# Side-chain substitutions in a minibinder against a Lentimicrobium transposase

The target was a transposase from Lentimicrobium, possibly a single domain of it.

Target sequence: MLAPFHFVRFKSSVINGGSLLHPESIEIDETFVTLRKKRGPFSGMKSISIPILNVINVEVSPKATGADILIESFAKRQIEGRGFSPSAARKIERLLREYAPRCR

Starting binder: QSLRILKRYYLDFKDFREYLIERLGGGGDDEEDQQLIQDAQQVIQFLQQLIQQAEQEGDDEDDEEVDEQFKQIMRRLYRRYVARLAARQ

Predicted complex (target, then binder):
């Protein structure tokens, strides 16, 4: 059975193909997966949260320098994360498949 | 903005209530399980009222606070659900 956890965060980076002006992070807790993305260099963050129980699929797309992540939920809502390290992308995939009861 | 977020949570809480019924409702005389399902229904009804109001008034100012409010409500209900699963084992 899964151990309880509070919170993990993964950040994009330019080295992995992420945006310099709009850096991203993916946060996972026992209830939600959240994408946070900076709106611009002098602006705040924009966030999109999906309940973990609604996650139905997770895909990691390797890129030349890093990986992109697609997190799909019911009602065609999704999170697309760009510019993560391949190891971060695999950890995100593993955590979501482990905690999301409806994920294939 | 606010309308879009409210509609998203409306669907999320409807799905969550159905999930609670599926997981807790079979044989379902436990008072705490029924209260949890009812609390999810109350949130759905509250969201319906807010959606109707937002449709009447148009766009509003700050949807980040609305998003955080309903996110915390779902966290609280989900934690109660997890506690119920542990108690039934």
């Amino acid at each position: 059975m899964l151990a309880p956890f509070h919170f993990v965060r993964f950040k994009s980076s330019v080295i992995n193909g992420g945006s310099l002006l709009h850096p991203e992070s993916i946060e996972i807790d026992e209830t939600f997966v959240t994408l946070r993305k900076k709106r611009g260099p002098f602006s705040g963050m924009k966030s999109i949260s999906i309940p973990i129980l609604n996650v139905i699929n997770v895909e990691v797309s390797p890129k030349a320098t890093g990986a992109d992540i697609l997190i799909e939920s019911f009602a065609k809502r999704q999170i697309e994360g760009r510019g993560f390290s391949p190891s971060a992308a695999r950890k995100i995939e593993r955590l979501l498949r482990e905690y999301a009861p409806r994920c294939r | 903005q606010s309308l879009r977020i409210l509609k998203r949570y409306y669907l999320d809480f409807k799905d969550f209530r159905e999930y609670l019924i599926e997981r807790l409702g079979g044989g379902g005389d436990d008072e705490e399980d029924q209260q949890l399902i009812q609390d999810a229904q109350q949130v759905i009804q509250f969201l319906q009222q807010l959606i109707q109001q937002a449709e009447q008034e148009g766009d509003d100012e700050d949807d980040e606070e609305v998003d955080e409010q309903f996110k915390q409500i779902m966290r609280r209900l989900y934690r109660r659900y997890v506690a119920r699963l542990a108690a039934r084992q």

All complexes described here were modeled, so both the structures and the binding outcomes are predictions rather than measurements.

## Step 1: D12N+Y78F

Binder D12, in helix 1, packed against target P51, hydrogen-bonded to N54 and formed a salt bridge with R77. Binder Y78, in helix 3, rested on target T31.

The predicted effect was strongly negative, and the starting design remained the incumbent. The variant could not be placed reliably. Losing the charge opposite R77 was a plausible cause, though the missing tyrosine hydroxyl may also have mattered.

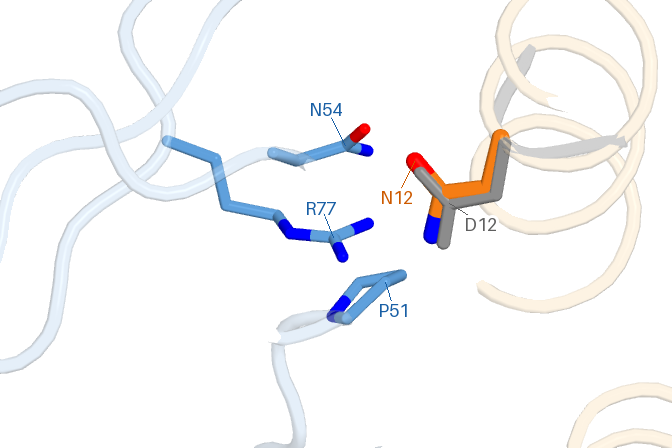
D12N laid onto the earlier pose by target P51, N54 and R77, with the old side chain gray, the new one orange and target residues blue. These views use one predicted model apiece and draw its polar contacts as dashes; the text counts only contacts that most of the models share.

## Step 2: R75K

R75, in helix 3, paired with target D29 and lay against T31 and F32.

The lysine variant ranked lower and was dropped. Its binding mode was uncertain. Since lysine keeps the charge, arginine's reach and flat guanidinium group probably counted too.

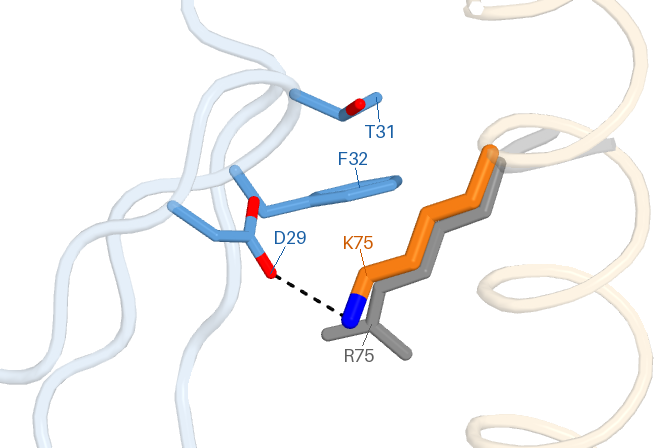
R75K with target D29, T31 and F32.

## Step 3: D67Q

D67, earlier in helix 3, only grazed target S47.

Predicted affinity was higher with glutamine, and this design became the incumbent. Q67 and binder E64 both now hydrogen-bonded to S47, while binder Y78 eased off target T31. The longer, neutral side chain apparently reached a strand that aspartate could not engage.

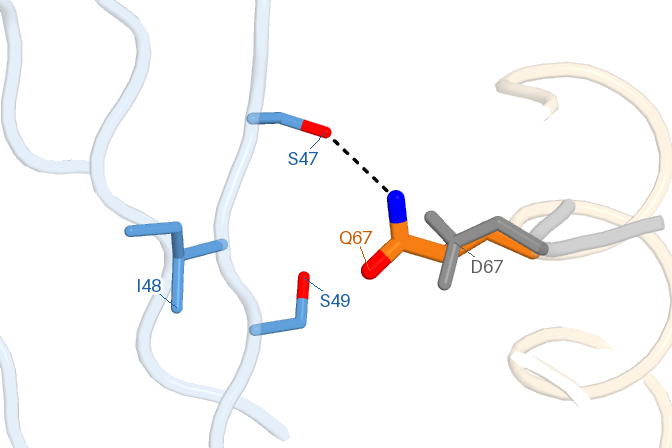
D67Q beside target S47, I48 and S49.

## Step 4: D62S+R79N

D62, in a binder loop, brushed target K46. R79, in helix 3, formed a salt bridge with target E30.

The pair underperformed badly in silico and was discarded. No dependable complex emerged. Each substitution removed a charge complementary to its target neighbor, so either could have been responsible.

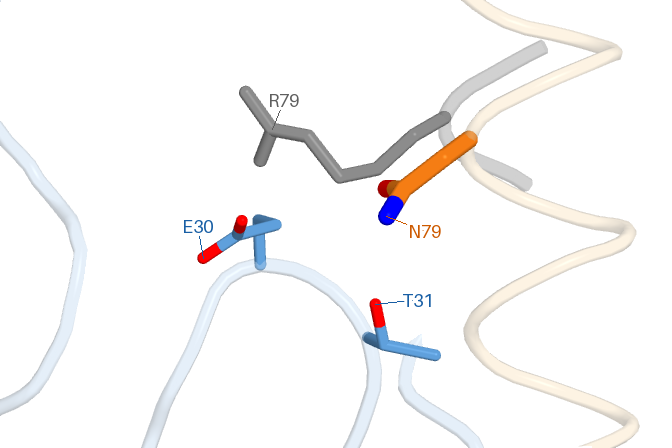
R79N near target E30 and T31.

## Step 5: M74Y+Y78W+V82K

Along helix 3, M74 packed against target T31, F32 and P51, Y78 was marginally in contact with E30 and T31, and V82 had no lasting partner.

Together the substitutions were predicted to improve binding, and all were carried forward. Y74 covered the same residues as the methionine, W78 packed on target T31 and L53, and K82 made no stable contact. Larger aromatics probably filled this mostly nonpolar patch better, although their contributions were not separated.

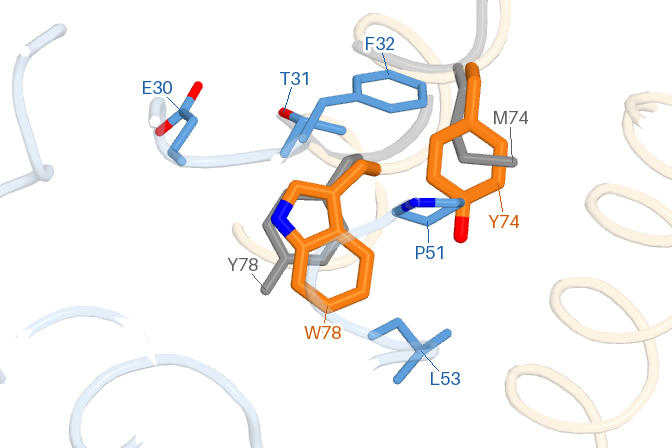
M74Y and Y78W among target E30, T31, F32, P51 and L53.

## Step 6: R8E+Q69R

R8, in helix 1, lay against target R77, putting like charges close together. Q69, in helix 3, made no consistent target contact.

This variant outperformed the incumbent in silico and replaced it. E8 kept the packing and added a salt bridge to R77, while R69 stayed off the interface. Binder E64 gained packing on target K46 and a hydrogen bond to the S47 backbone, and binder Q67 bonded to the S49 backbone. Turning repulsion into attraction was the likeliest explanation, but R8E was never tested alone.

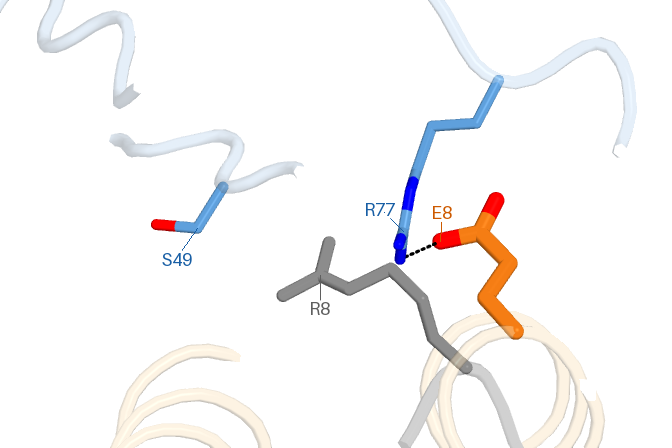
R8E with target S49 and R77.

## Step 7: E64D+Y74R+K82S

Binder E64 packed on target K46 and hydrogen-bonded to S47, including its backbone. Y74 covered target T31, F32 and P51, and K82 skimmed E30.

The variant ranked far lower and was set aside. Its position on the target was unresolved. Aspartate may have been too short for S47, and arginine would have brought a charge onto a largely nonpolar patch.

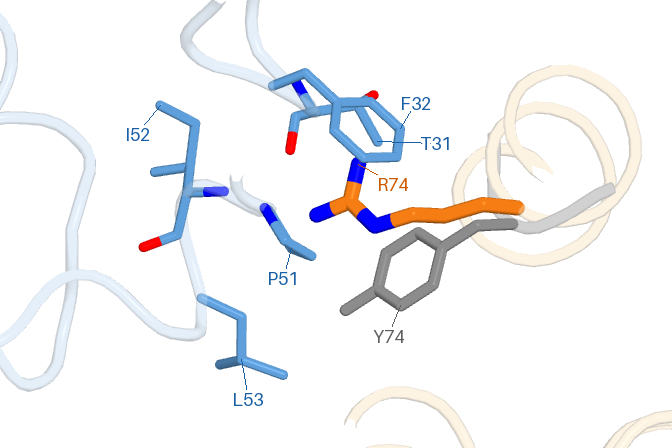
Y74R laid onto the earlier pose by target T31, F32, P51, I52 and L53.

## Step 8: D12G

This substitution removed the binder side chain that engaged target P51, N54 and R77.

Predicted affinity was lower, so D12 stayed. G12 retained only a glancing contact with N54, and binder Y74 left target T31. New contacts from binder D15, R75 and W78 to target N54, T31 and E30, respectively, evidently did not compensate. Glycine may also have loosened the helix.

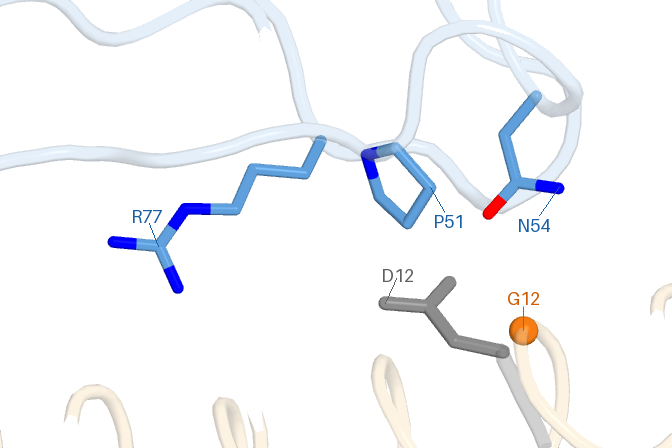
D12G facing target P51, N54 and R77.

## Step 9: D12Q+W78I

Binder D12 again started with its contacts to target P51, N54 and R77, while W78 lay across T31 and L53.

The predicted effect was negative, leaving the incumbent unchanged. Q12 kept only the P51 packing, and I78 only T31. Binder K71 lost its hydrogen bond to target T34, though binder F16 and Y19 gained packing on L53 and R102, respectively. Both the missing carboxylate and the smaller side chain at 78 could have contributed.

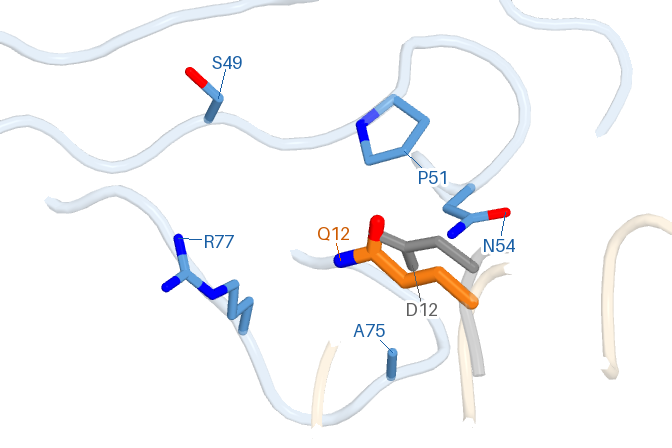
D12Q amid target S49, P51, N54, A75 and R77.

## Step 10: D15G+E64P

D15, in helix 1, formed a salt bridge with target R102, and binder E64 held target K46 and S47.

These substitutions were predicted to impair binding severely and were not kept. G15 hardly reached L53 or R102, P64 disengaged, and binder Q67 lost its bonds to the backbone of target S47 and S49. Separate polar anchors had gone at once, and both replacements tend to destabilize helices.

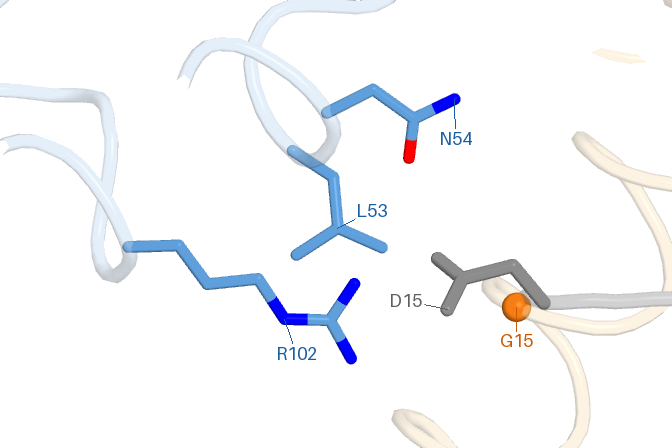
D15G near target L53, N54 and R102.

## Step 11: R75F

Here an aromatic ring replaced the binder arginine that paired with target D29 and packed on T31 and F32.

The design ranked far below the incumbent, and R75 was retained. F75 contacted only T31, binder K71 lost its hydrogen bond to target S49, and binder Y74 came off T31. Together with R75K, this suggested that the site needed both arginine's charge and its shape.

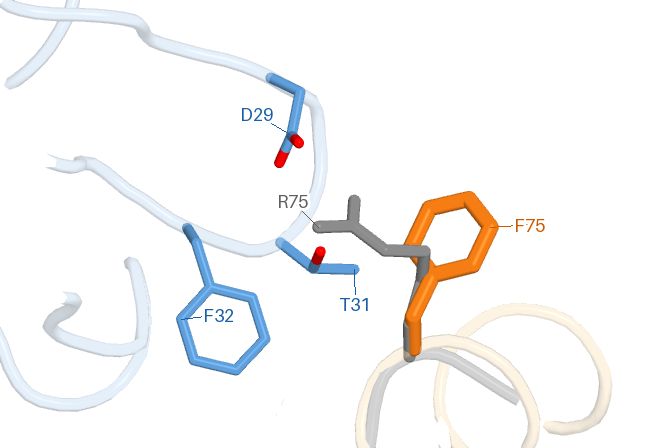
R75F with target D29, T31 and F32.

## Step 12: D12Y+K71P

Binder D12 bridged target N54 and R77 beside P51. K71, in helix 3, packed on target F32 and S49 and hydrogen-bonded to T34 and S49, despite the like charge of R36 nearby.

The variant underperformed in silico and went no further. Y12 packed on P51, N54 and A75 without the polar bonds, and P71 kept only F32. Binder E64 lost target K46 and S47, and binder R4 approached the similarly charged R77. Proline may have distorted helix 3, compounding the lost salt bridge.

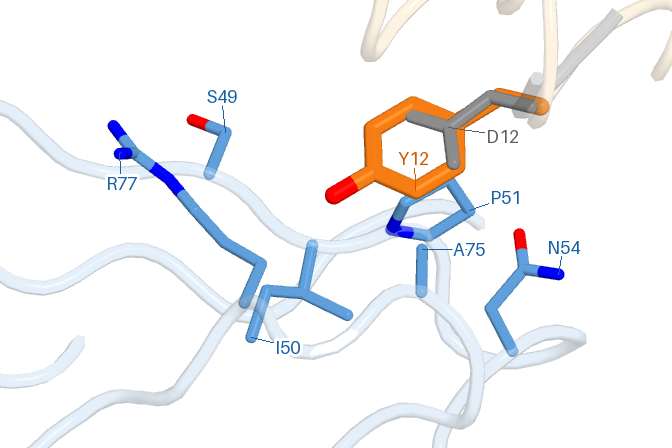
D12Y among target S49, I50, P51, N54, A75 and R77.

## Step 13: D15T+E64Y+Y74F

Binder D15 paired with target R102, E64 engaged K46 and S47, and Y74 sat on T31, F32 and P51.

Predicted affinity was much lower, and the incumbent stood. F74 preserved the tyrosine's packing, but T15 traded its salt bridge for packing that included target N54. Y64 found no steady partner, and binder Q67 again lost its backbone bonds. Added packing from binder F16 and Y19 apparently could not offset these polar losses.

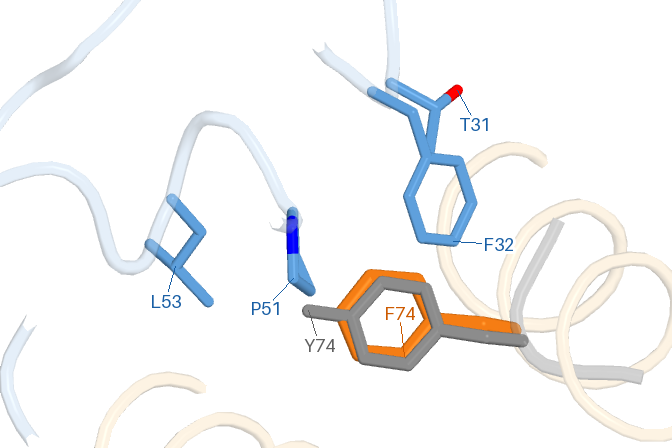
Y74F against target T31, F32, P51 and L53.

## Step 14: D12E+Q67H

Binder D12 contacted target P51, N54 and R77, while Q67 hydrogen-bonded to S47 and to the backbone of S47 and S49.

A large negative effect was predicted, and neither substitution was adopted. E12 kept its charge yet only packed on P51, and H67 merely grazed S47, S49 and R77. Geometry seemed important: glutamate may have been too long, and histidine unable to mimic the flexible amide.

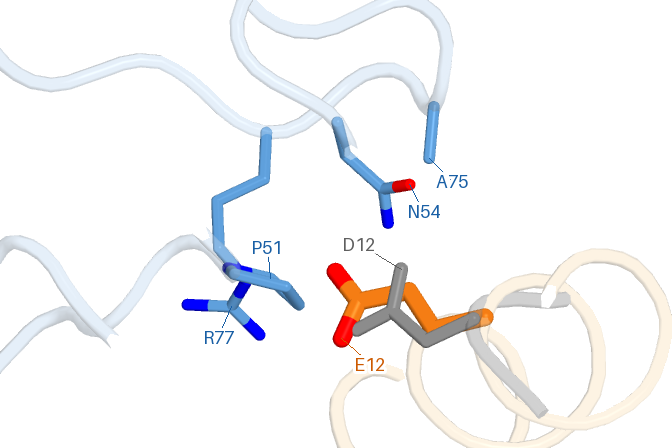
D12E near target P51, N54, A75 and R77.

## Step 15: Y19I+K71Y

Y19, in helix 1, packed on target L53. Binder K71 lay over target F32 and S49, bonding to T34 and S49.

The combination ranked much lower and was rejected. Modeling gave no trustworthy arrangement of the complex. A rigid ring may have been unable to reproduce lysine's hydrogen bonds, but Y19I could also have been costly.

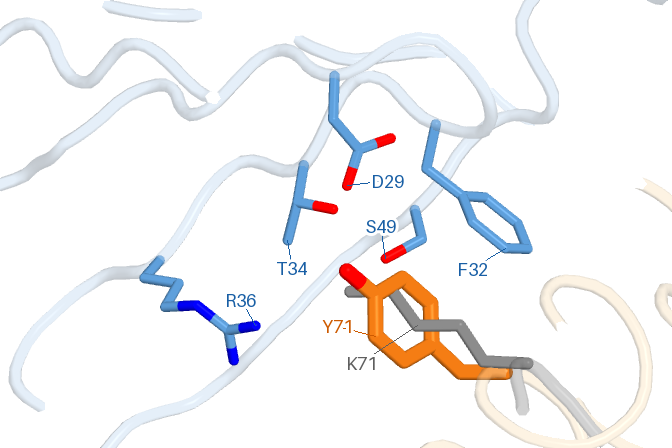
K71Y with target D29, F32, T34, R36 and S49.

## Step 16: Y19M+K82L

Binder Y19 rested on target L53, and K82 lay at the fringe of E30.

The variant fell well short of the incumbent in silico and was abandoned. M19 still packed on L53, L82 remained peripheral, and binder R79 regained its salt bridge with target E30. These contacts did not explain the loss.

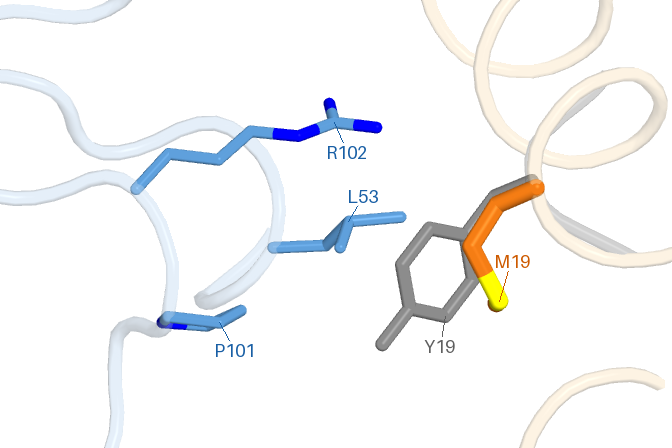
Y19M beside target L53, P101 and R102.

## Step 17: Y9F+Y81F

Y9, in helix 1, made only faint contact with target F32 and S49. Y81, in helix 3, had no regular target partner.

The predicted effect was positive, and both substitutions were kept. F9 packed on F32, while F81 stayed clear of the target. Shedding the hydroxyl may have let the ring at 9 settle against its aromatic partner, although a contribution from Y81F could not be excluded.

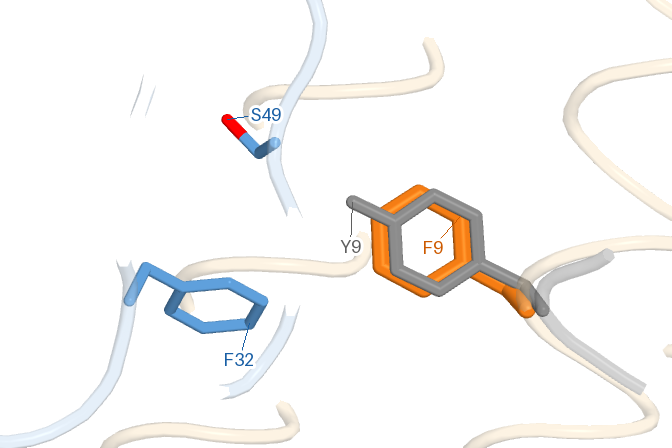
Y9F with target F32 and S49.

## The resulting design

The step 17 design was the best overall. It ranked far higher than the start and had a confidently modeled interface, carrying R8E+Y9F+D67Q+Q69R+M74Y+Y78W+Y81F+V82K.

Final binder: QSLRILKEFYLDFKDFREYLIERLGGGGDDEEDQQLIQDAQQVIQFLQQLIQQAEQEGDDEDDEEVQERFKQIYRRLWRRFKARLAARQ

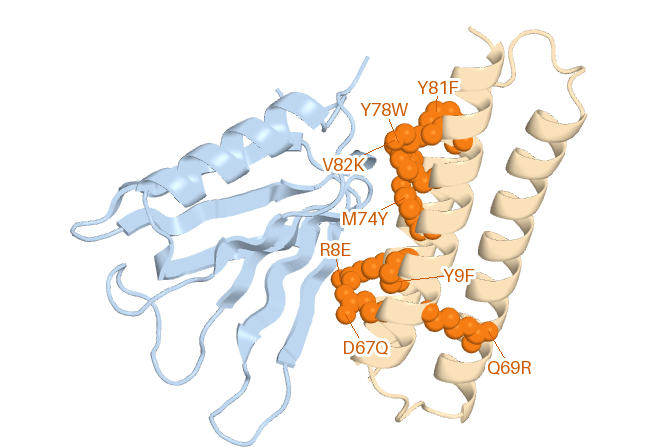
The final complex, with the target pale blue, the binder pale orange and side chains that differ from the start as orange spheres.

## What the predictions favored

On binder helix 1, the predictions favored acidic side chains facing the target's arginines: E8 and D12 at R77, and D15 at R102. Every design that replaced D12, which also bonded to target N54, ranked lower.

Aromatics suited the nonpolar surface, with binder F9 on target F32, Y74 on F32 and P51, Y19 on L53, and W78 by T31 and E30. Along helix 3, long polar side chains were preferred: binder E64 and Q67 bonding to the target's S47–S49 strand, K71 to T34 and S49, and R75 to D29. Single substitutions supported D12, Q67 and R75 directly, whereas the other preferences rested on combined changes.

The models argued against positive charge beside target R77, glycine or proline at the binder's helical contact positions, and trading polar anchors for packing alone. Even charge-preserving swaps such as R75K ranked lower, suggesting that length and shape must match as well.